Researcher: The target is the bacterial phosphocarrier protein HPr: MRRCEVVIRKAVGLHARPAADFVRKAERFKSKVRLAKDGVWVNGKSILSILTLAAENGSVVVLEVKGEDEKEAFEALKAKLEDDT

The starting nanobody, numbered sequentially, is: DVQLVESGGGLVQPGGSLRLSCAASGFTSSLKTMGWFRQAPGKEREFIGAINLIRGTTYYAVSEKGRFTISRDNSKNTLYLQMNSLRPEDTAVYYCAASKSASIAINAEDYNYWGQGTLVTVSS

Predicted starting complex, target first:
Amino acid sequence: MRRCEVVIRKAVGLHARPAADFVRKAERFKSKVRLAKDGVWVNGKSILSILTLAAENGSVVVLEVKGEDEKEAFEALKAKLEDDT
Amino acid sequence: DVQLVESGGGLVQPGGSLRLSCAASGFTSSLKTMGWFRQAPGKEREFIGAINLIRGTTYYAVSEKGRFTISRDNSKNTLYLQMNSLRPEDTAVYYCAASKSASIAINAEDYNYWGQGTLVTVSS
């Protein structure tokens, strides 16, 4: 299991287009993916669930990845969250 | 290249306090996260906590944050770990670690740079 805390630097936050991009990347992996904000955990492979986080620029989000390909998944998804576009 | 050097370890009595320092040198402008791990005999390295060097925010693995506190000097070149109310089970080699990522990871394998470690022994 891998976990990190990421500060969202995307100007528009983790909304529709960034959330869709994250889900598309996450679906490539077999690992379970969860995101959290303010102690509330959501499915990282569900765009509707991610949108409920209402994560904006400056929001602190926790990424958790667990599974057989967790190393590759974690690195890719962490990079997606760190991307400020 | 980045070098990390820990200092401040030693023998301390149960209930005592100790302040560890980590001096960073070299190409430190690339560093975005610094933190502390420890390794007790026969155990894996355990995440203690880290600071985001850009925002100044901290993240701790241990639920009792009042015992351990992470801080830094204004230059961002020195990281501190203040340890209070020490117990024999806190005996370990304490490592300073740093990362080019602004994300605070809890896993040792996500940290790019490591110090040599400083031994803390808590015993009467």
């Amino acid at each position: 299991m891998r976990r990190c805390e990421v500060v969202i630097r995307k100007a528009v936050g983790l909304h529709a287009r960034p959330a869709a991009d994250f889900v598309r990347k996450a679906e490539r992996f077999k690992s379970k993916v969860r995101l959290a904000k303010d102690g509330v955990w959501v499915n990282g492979k569900s765009i509707l669930s991610i949108l409920t986080l209402a994560a904006e620029n400056g929001s602190v989000v926790v990424l958790e990845v667990k599974g057989e390909d967790e190393k590759e998944a974690f690195e890719a998804l962490k990079a997606k969250l760190e991307d400020d576009t | 290249d980045v070098q990390l050097v820990e200092s401040g370890g030693g023998l301390v009595q149960p209930g005592g306090s100790l302040r560890l320092s980590c001096a960073a040198s070299g190409f430190t402008s690339s560093l975005k996260t610094m933190g502390w791990f420890r390794q007790a005999p026969g155990k894996e390295r355990e995440f203690i906590g880290a600071i985001n060097l850009i925002r100044g925010t901290t993240y701790y693995a241990v639920s009792e944050k009042g015992r351990f506190t992470i801080s830094r000097d204004n230059s961002k070149n020195t990281l501190y770990l203040q340890m209070n109310s020490l117990r024999p089970e806190d005996t370990a080699v304490y490592y300073c670690a740093a990362s080019k990522s602004a994300s605070i990871a809890i896993n040792a394998e996500d940290y790019n740079y490591w110090g040599q470690g400083t031994l803390v022994t808590v015993s009467s």

Modeller: All structures and binding effects here are computed, not measured.

Researcher: What does N107W do? In the binder's CDR3, Asn107 hydrogen-bonds to the backbone of target Met1 and Arg3 and rests against Arg2.

Modeller: Predicted affinity falls. The candidate has no reliable placement, probably because tryptophan cannot reproduce the small amide's hydrogen bonds.

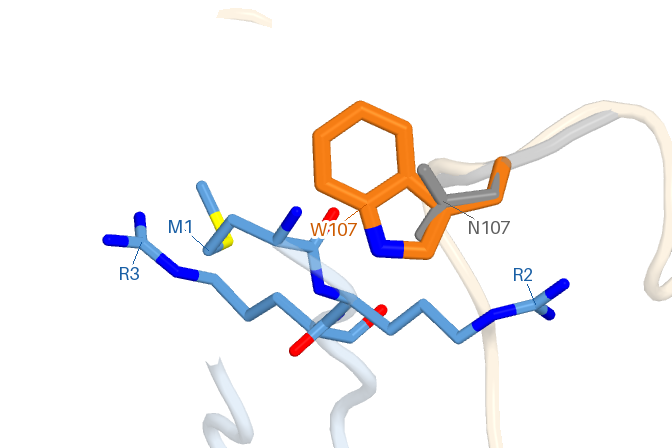
N107W overlaid on the earlier pose near target Met1, Arg2 and Arg3, with the old side chain gray, the new orange and target residues blue. These views use one predicted model apiece and draw its polar contacts as dashes; the description keeps to bonds found in a majority of the models.

Researcher: And N107S, against that same backbone?

Modeller: It is predicted to be deleterious, with the binding geometry uncertain. Serine is polar but may be too short to make both bonds.

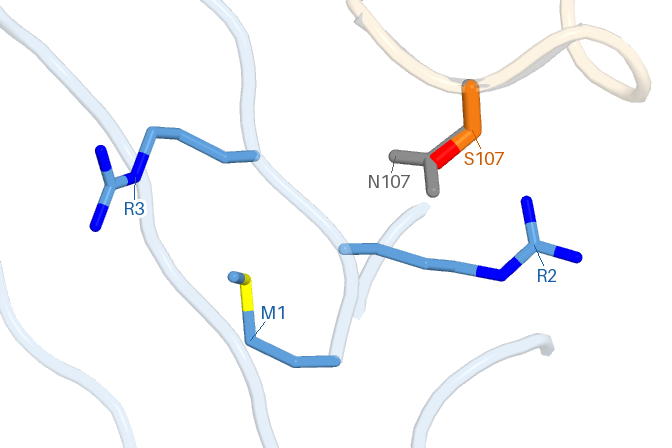
N107S overlaid on the earlier pose, with target Met1, Arg2 and Arg3.

Researcher: Binder Asp110 forms a salt bridge with target Arg2. What about D110G?

Modeller: That is a predicted loss, and no convincing complex emerges. Removing the carboxylate likely costs the attraction to Arg2.

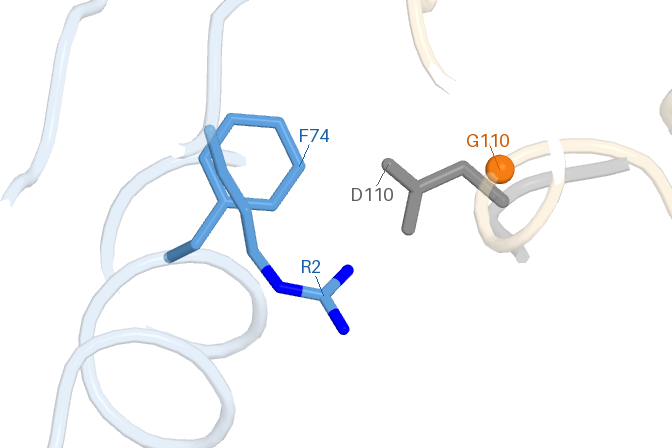
D110G overlaid on the earlier pose, with target Arg2 and Phe74.

Researcher: How does A102S fare, where the alanine only grazes target Glu82?

Modeller: It is predicted to be neutral and is not kept. Serine just brushes target Glu5, so neither residue seems to contribute much.

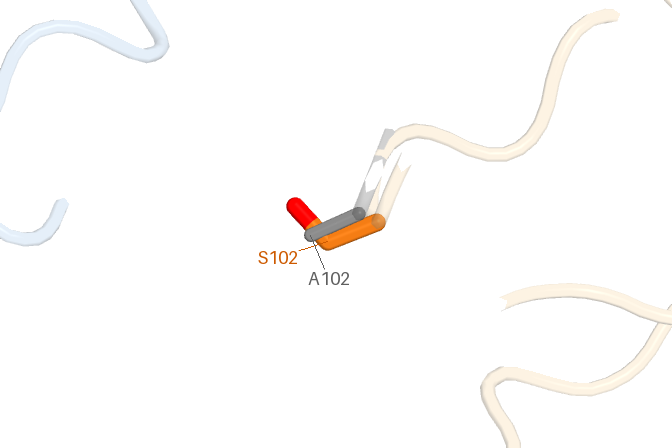
A102S, with no target residue close enough to draw.

Researcher: Binder Ser103 nestles against target Cys4, Val6 and Lys78 and hydrogen-bonds to Glu82. What does S103N do?

Modeller: Predicted affinity drops, leaving the new contacts uncertain. Asparagine may be too large for this niche.

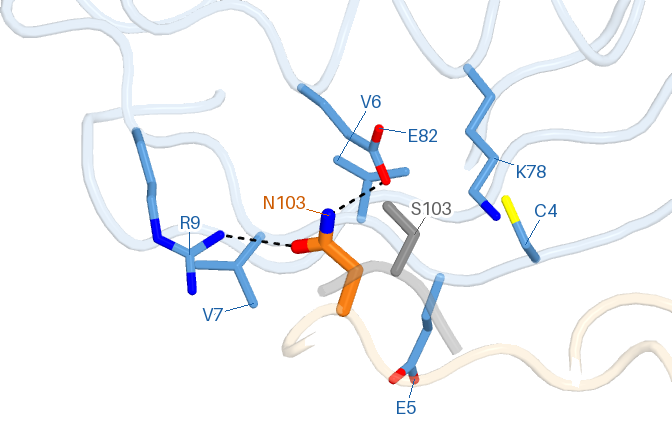
S103N among target residues including Cys4, Val6, Lys78 and Glu82.

Researcher: And A105V? The alanine lightly touches target Arg3 and Cys4.

Modeller: A predicted loss follows, without a dependable pose. Light contact need not mean spare room, and branched valine may crowd the target's strand.

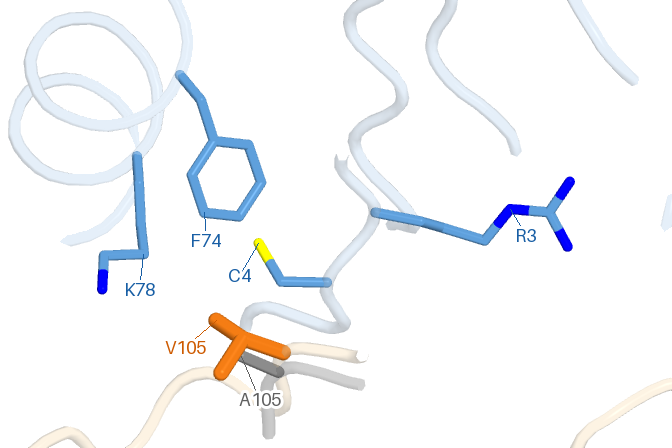
A105V near target Arg3, Cys4, Phe74 and Lys78.

Researcher: In CDR2, Arg55 lies against target Val7 and close to Arg9. What happens with R55G?

Modeller: Predicted affinity rises sharply, making this the best design so far. Glycine makes no lasting contact, so the gain plausibly comes from ending repulsion between the two arginines.

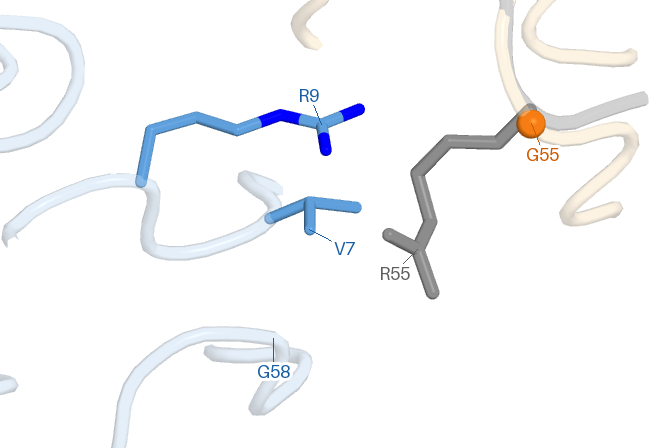
R55G near target Val7, Arg9 and Gly58.

Researcher: With Gly55 carried forward, what about E109Y? The glutamate lies along target Arg2 and forms a salt bridge with it.

Modeller: It is predicted to be strongly deleterious. The binder cannot be placed reliably, likely because tyrosine lacks the complementary charge.

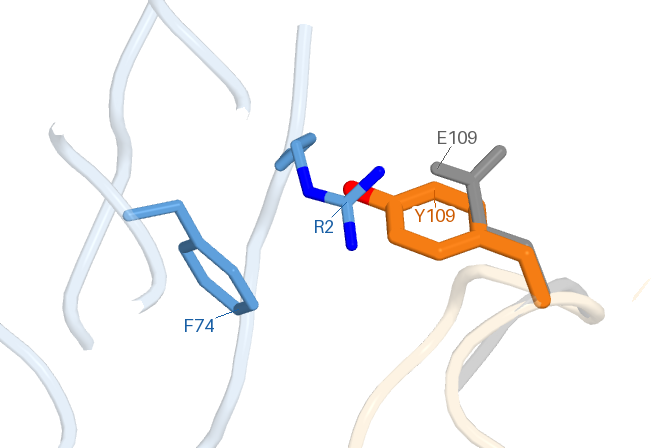
E109Y overlaid on the earlier pose, with target Arg2 and Phe74.

Researcher: And D110E? The aspartate pairs with target Arg2 and sits near the similarly charged Glu75.

Modeller: This is a predicted gain, and it joins Gly55 in the best design so far. Glutamate keeps the Arg2 bridge, adds one to target Lys78 and leans on Phe74, though Glu75 remains close. Its extra methylene probably supplies the reach.

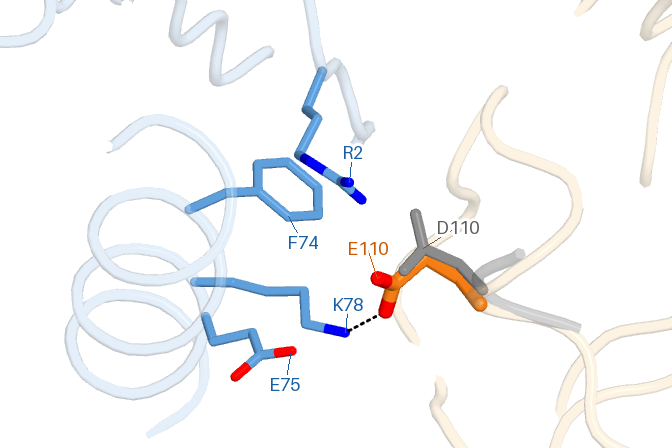
D110E with target Arg2, Phe74, Glu75 and Lys78.

Researcher: Tyr59 in CDR2 rests on target Glu5. How does Y59E fare?

Modeller: Predicted affinity falls steeply, and the arrangement becomes uncertain. The change likely trades ring packing for repulsion between carboxylates.

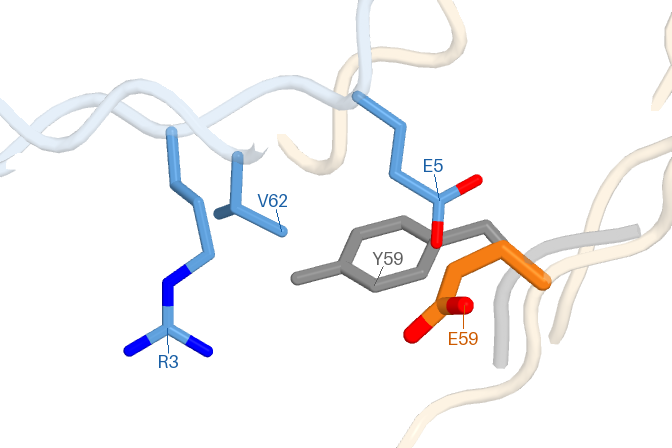
Y59E near target Arg3, Glu5 and Val62.

Researcher: What about S103W? The serine now touches target Cys4 and Lys78 and still bonds to Glu82.

Modeller: The predicted loss is large, with no trustworthy pose. As with asparagine, added bulk probably does not fit, and the hydroxyl is gone.

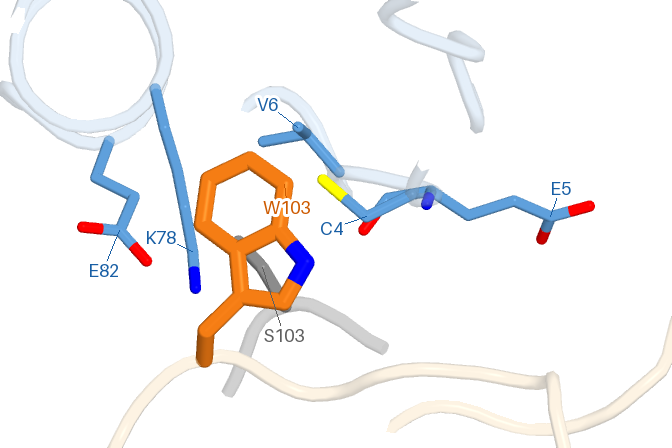
S103W among target Cys4, Glu5, Val6, Lys78 and Glu82.

Researcher: And N107L, replacing the asparagine bonded to the backbone of target Met1 and Arg3?

Modeller: It is predicted to be highly deleterious, and its contacts cannot be assigned. Leucine is similar in size but nonpolar. Together with tryptophan and serine, it suggests that the amide itself matters.

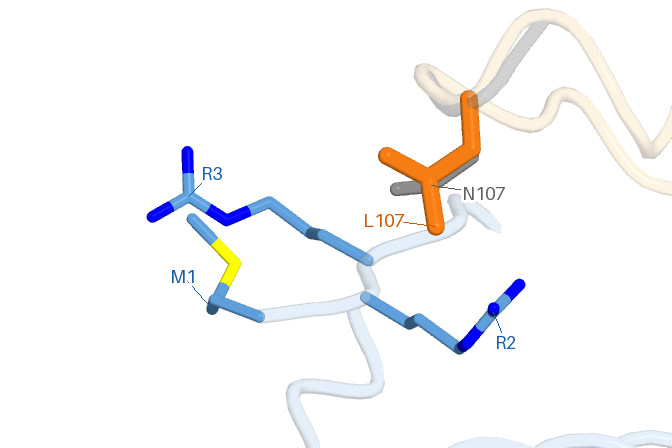
N107L overlaid on the earlier pose, with target Met1, Arg2 and Arg3.

Researcher: Binder Gly55 has no consistent partner on the target. What does G55W do?

Modeller: Predicted affinity rises, so the best design so far now carries Trp55 and Glu110. The indole lies against target Val7 and Arg9, apparently providing packing without the charge conflict that arginine brings.

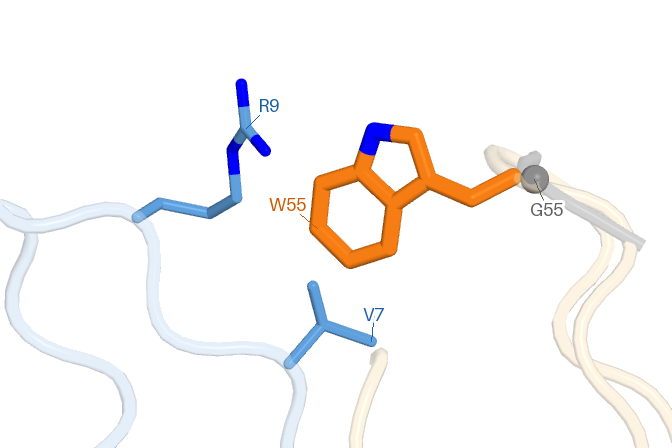
G55W with target Val7 and Arg9.

Researcher: Binder Ile106 contacts target Met1 and Arg3, and its backbone hydrogen-bonds to that of Arg3. What about I106R?

Modeller: That brings a large predicted loss and no well-defined complex. A positive charge beside Arg3 may disrupt the backbone pairing.

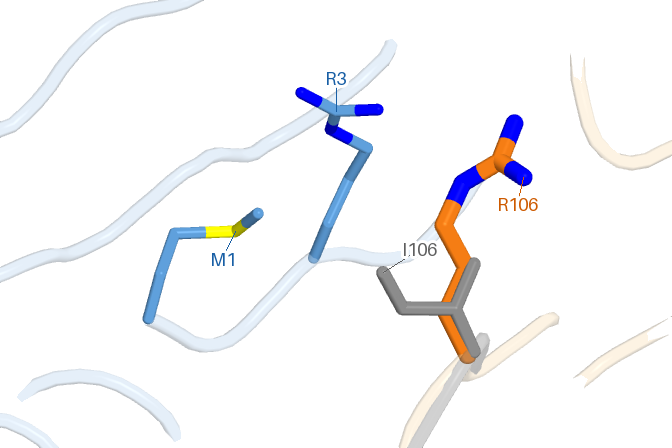
I106R overlaid on the earlier pose, with target Met1 and Arg3.

Researcher: How does A105R fare, at the alanine that skims target Arg3 and Cys4?

Modeller: Predicted affinity falls a long way, and the placement is unreliable. Crowding could explain this, as for valine, perhaps compounded by nearby positive charges.

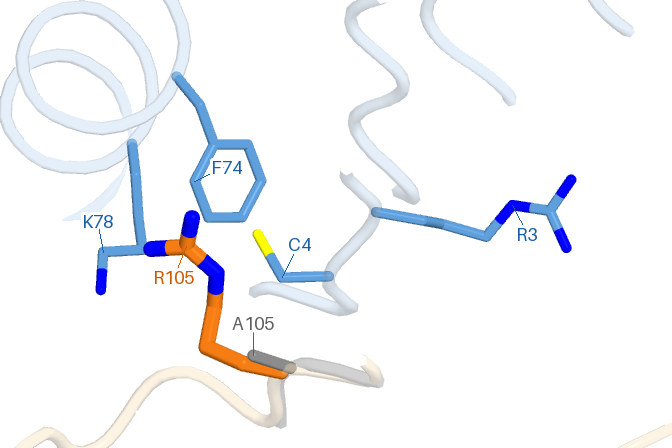
A105R overlaid on the earlier pose, with target Arg3, Cys4, Phe74 and Lys78.

Researcher: Binder Ser101 hydrogen-bonds to target Glu82. What happens with S101G?

Modeller: Predicted affinity is about the same, and serine stays. Glycine makes no persistent contact, so that bond seems dispensable, perhaps because binder Ser103 also engages Glu82.

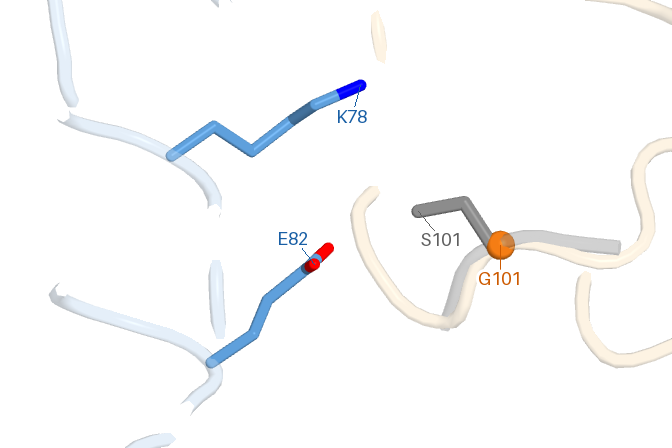
S101G near target Lys78 and Glu82.

Researcher: And E109M, at the glutamate paired with target Arg2?

Modeller: The change is predicted to be strongly deleterious, leaving no clear binding mode. Flexible methionine is uncharged, like tyrosine, which points to the salt bridge as the important feature.

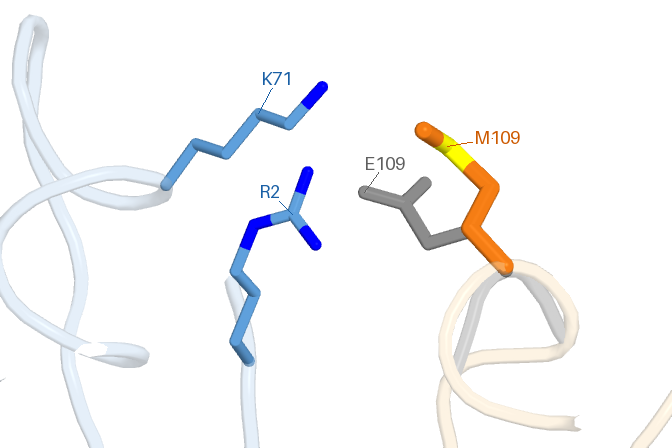
E109M overlaid on the earlier pose, with target Arg2 and Lys71.

Researcher: What about A105W, again at the alanine just touching target Arg3 and Cys4?

Modeller: A large predicted loss results, with no credible fit. Valine, arginine and tryptophan differ chemically but are all bigger than alanine, so limited space is the likeliest explanation.

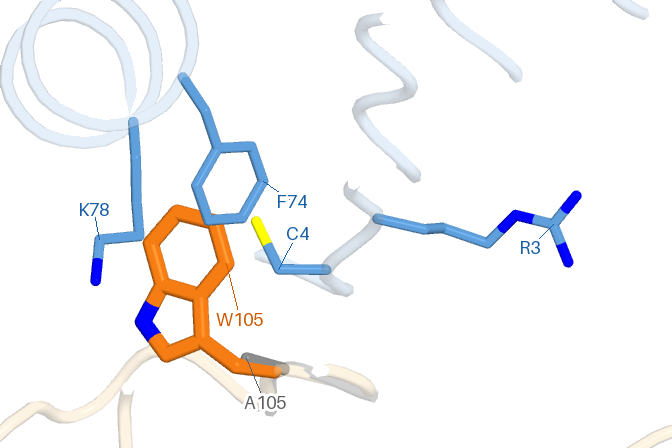
A105W overlaid on the earlier pose, with target Arg3, Cys4, Phe74 and Lys78.

Researcher: Which candidate is best overall?

Modeller: R55W/D110E, with predicted affinity far above that of the start: DVQLVESGGGLVQPGGSLRLSCAASGFTSSLKTMGWFRQAPGKEREFIGAINLIWGTTYYAVSEKGRFTISRDNSKNTLYLQMNSLRPEDTAVYYCAASKSASIAINAEEYNYWGQGTLVTVSS

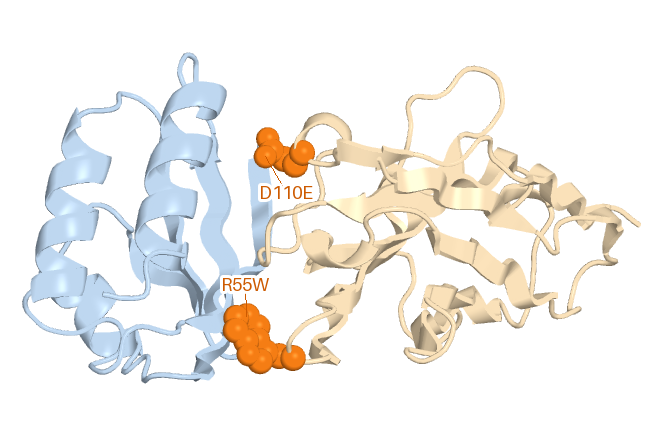
The final complex, with the target pale blue, the binder pale orange and the R55W/D110E side chains as orange spheres.

Researcher: What does this target want from a binder?

Modeller: The predictions favor a CDR3 that runs along the target's first strand, with the backbones of binder Ile104 and Ile106 bonded to target Glu5 and Arg3. They favor small residues at binder positions 103 and 105, serine and alanine respectively, and the amide of Asn107 for bonding to the target's backbone. Acidic side chains at binder 109 and 110 suit target Arg2, with glutamate at 110 also reaching Lys78. In CDR2, aromatic rings are favored: Trp55 against target Val7 and Arg9, and Tyr59 against target Arg3 and Glu5.

Binder positions 101 and 102 each tolerate the one small change tried. The predictions argue against added bulk at 103 or 105, replacing Asn107, removing either acid at 109 or 110, and placing like charges together, as with arginine at 55 or 106 or glutamate at 59.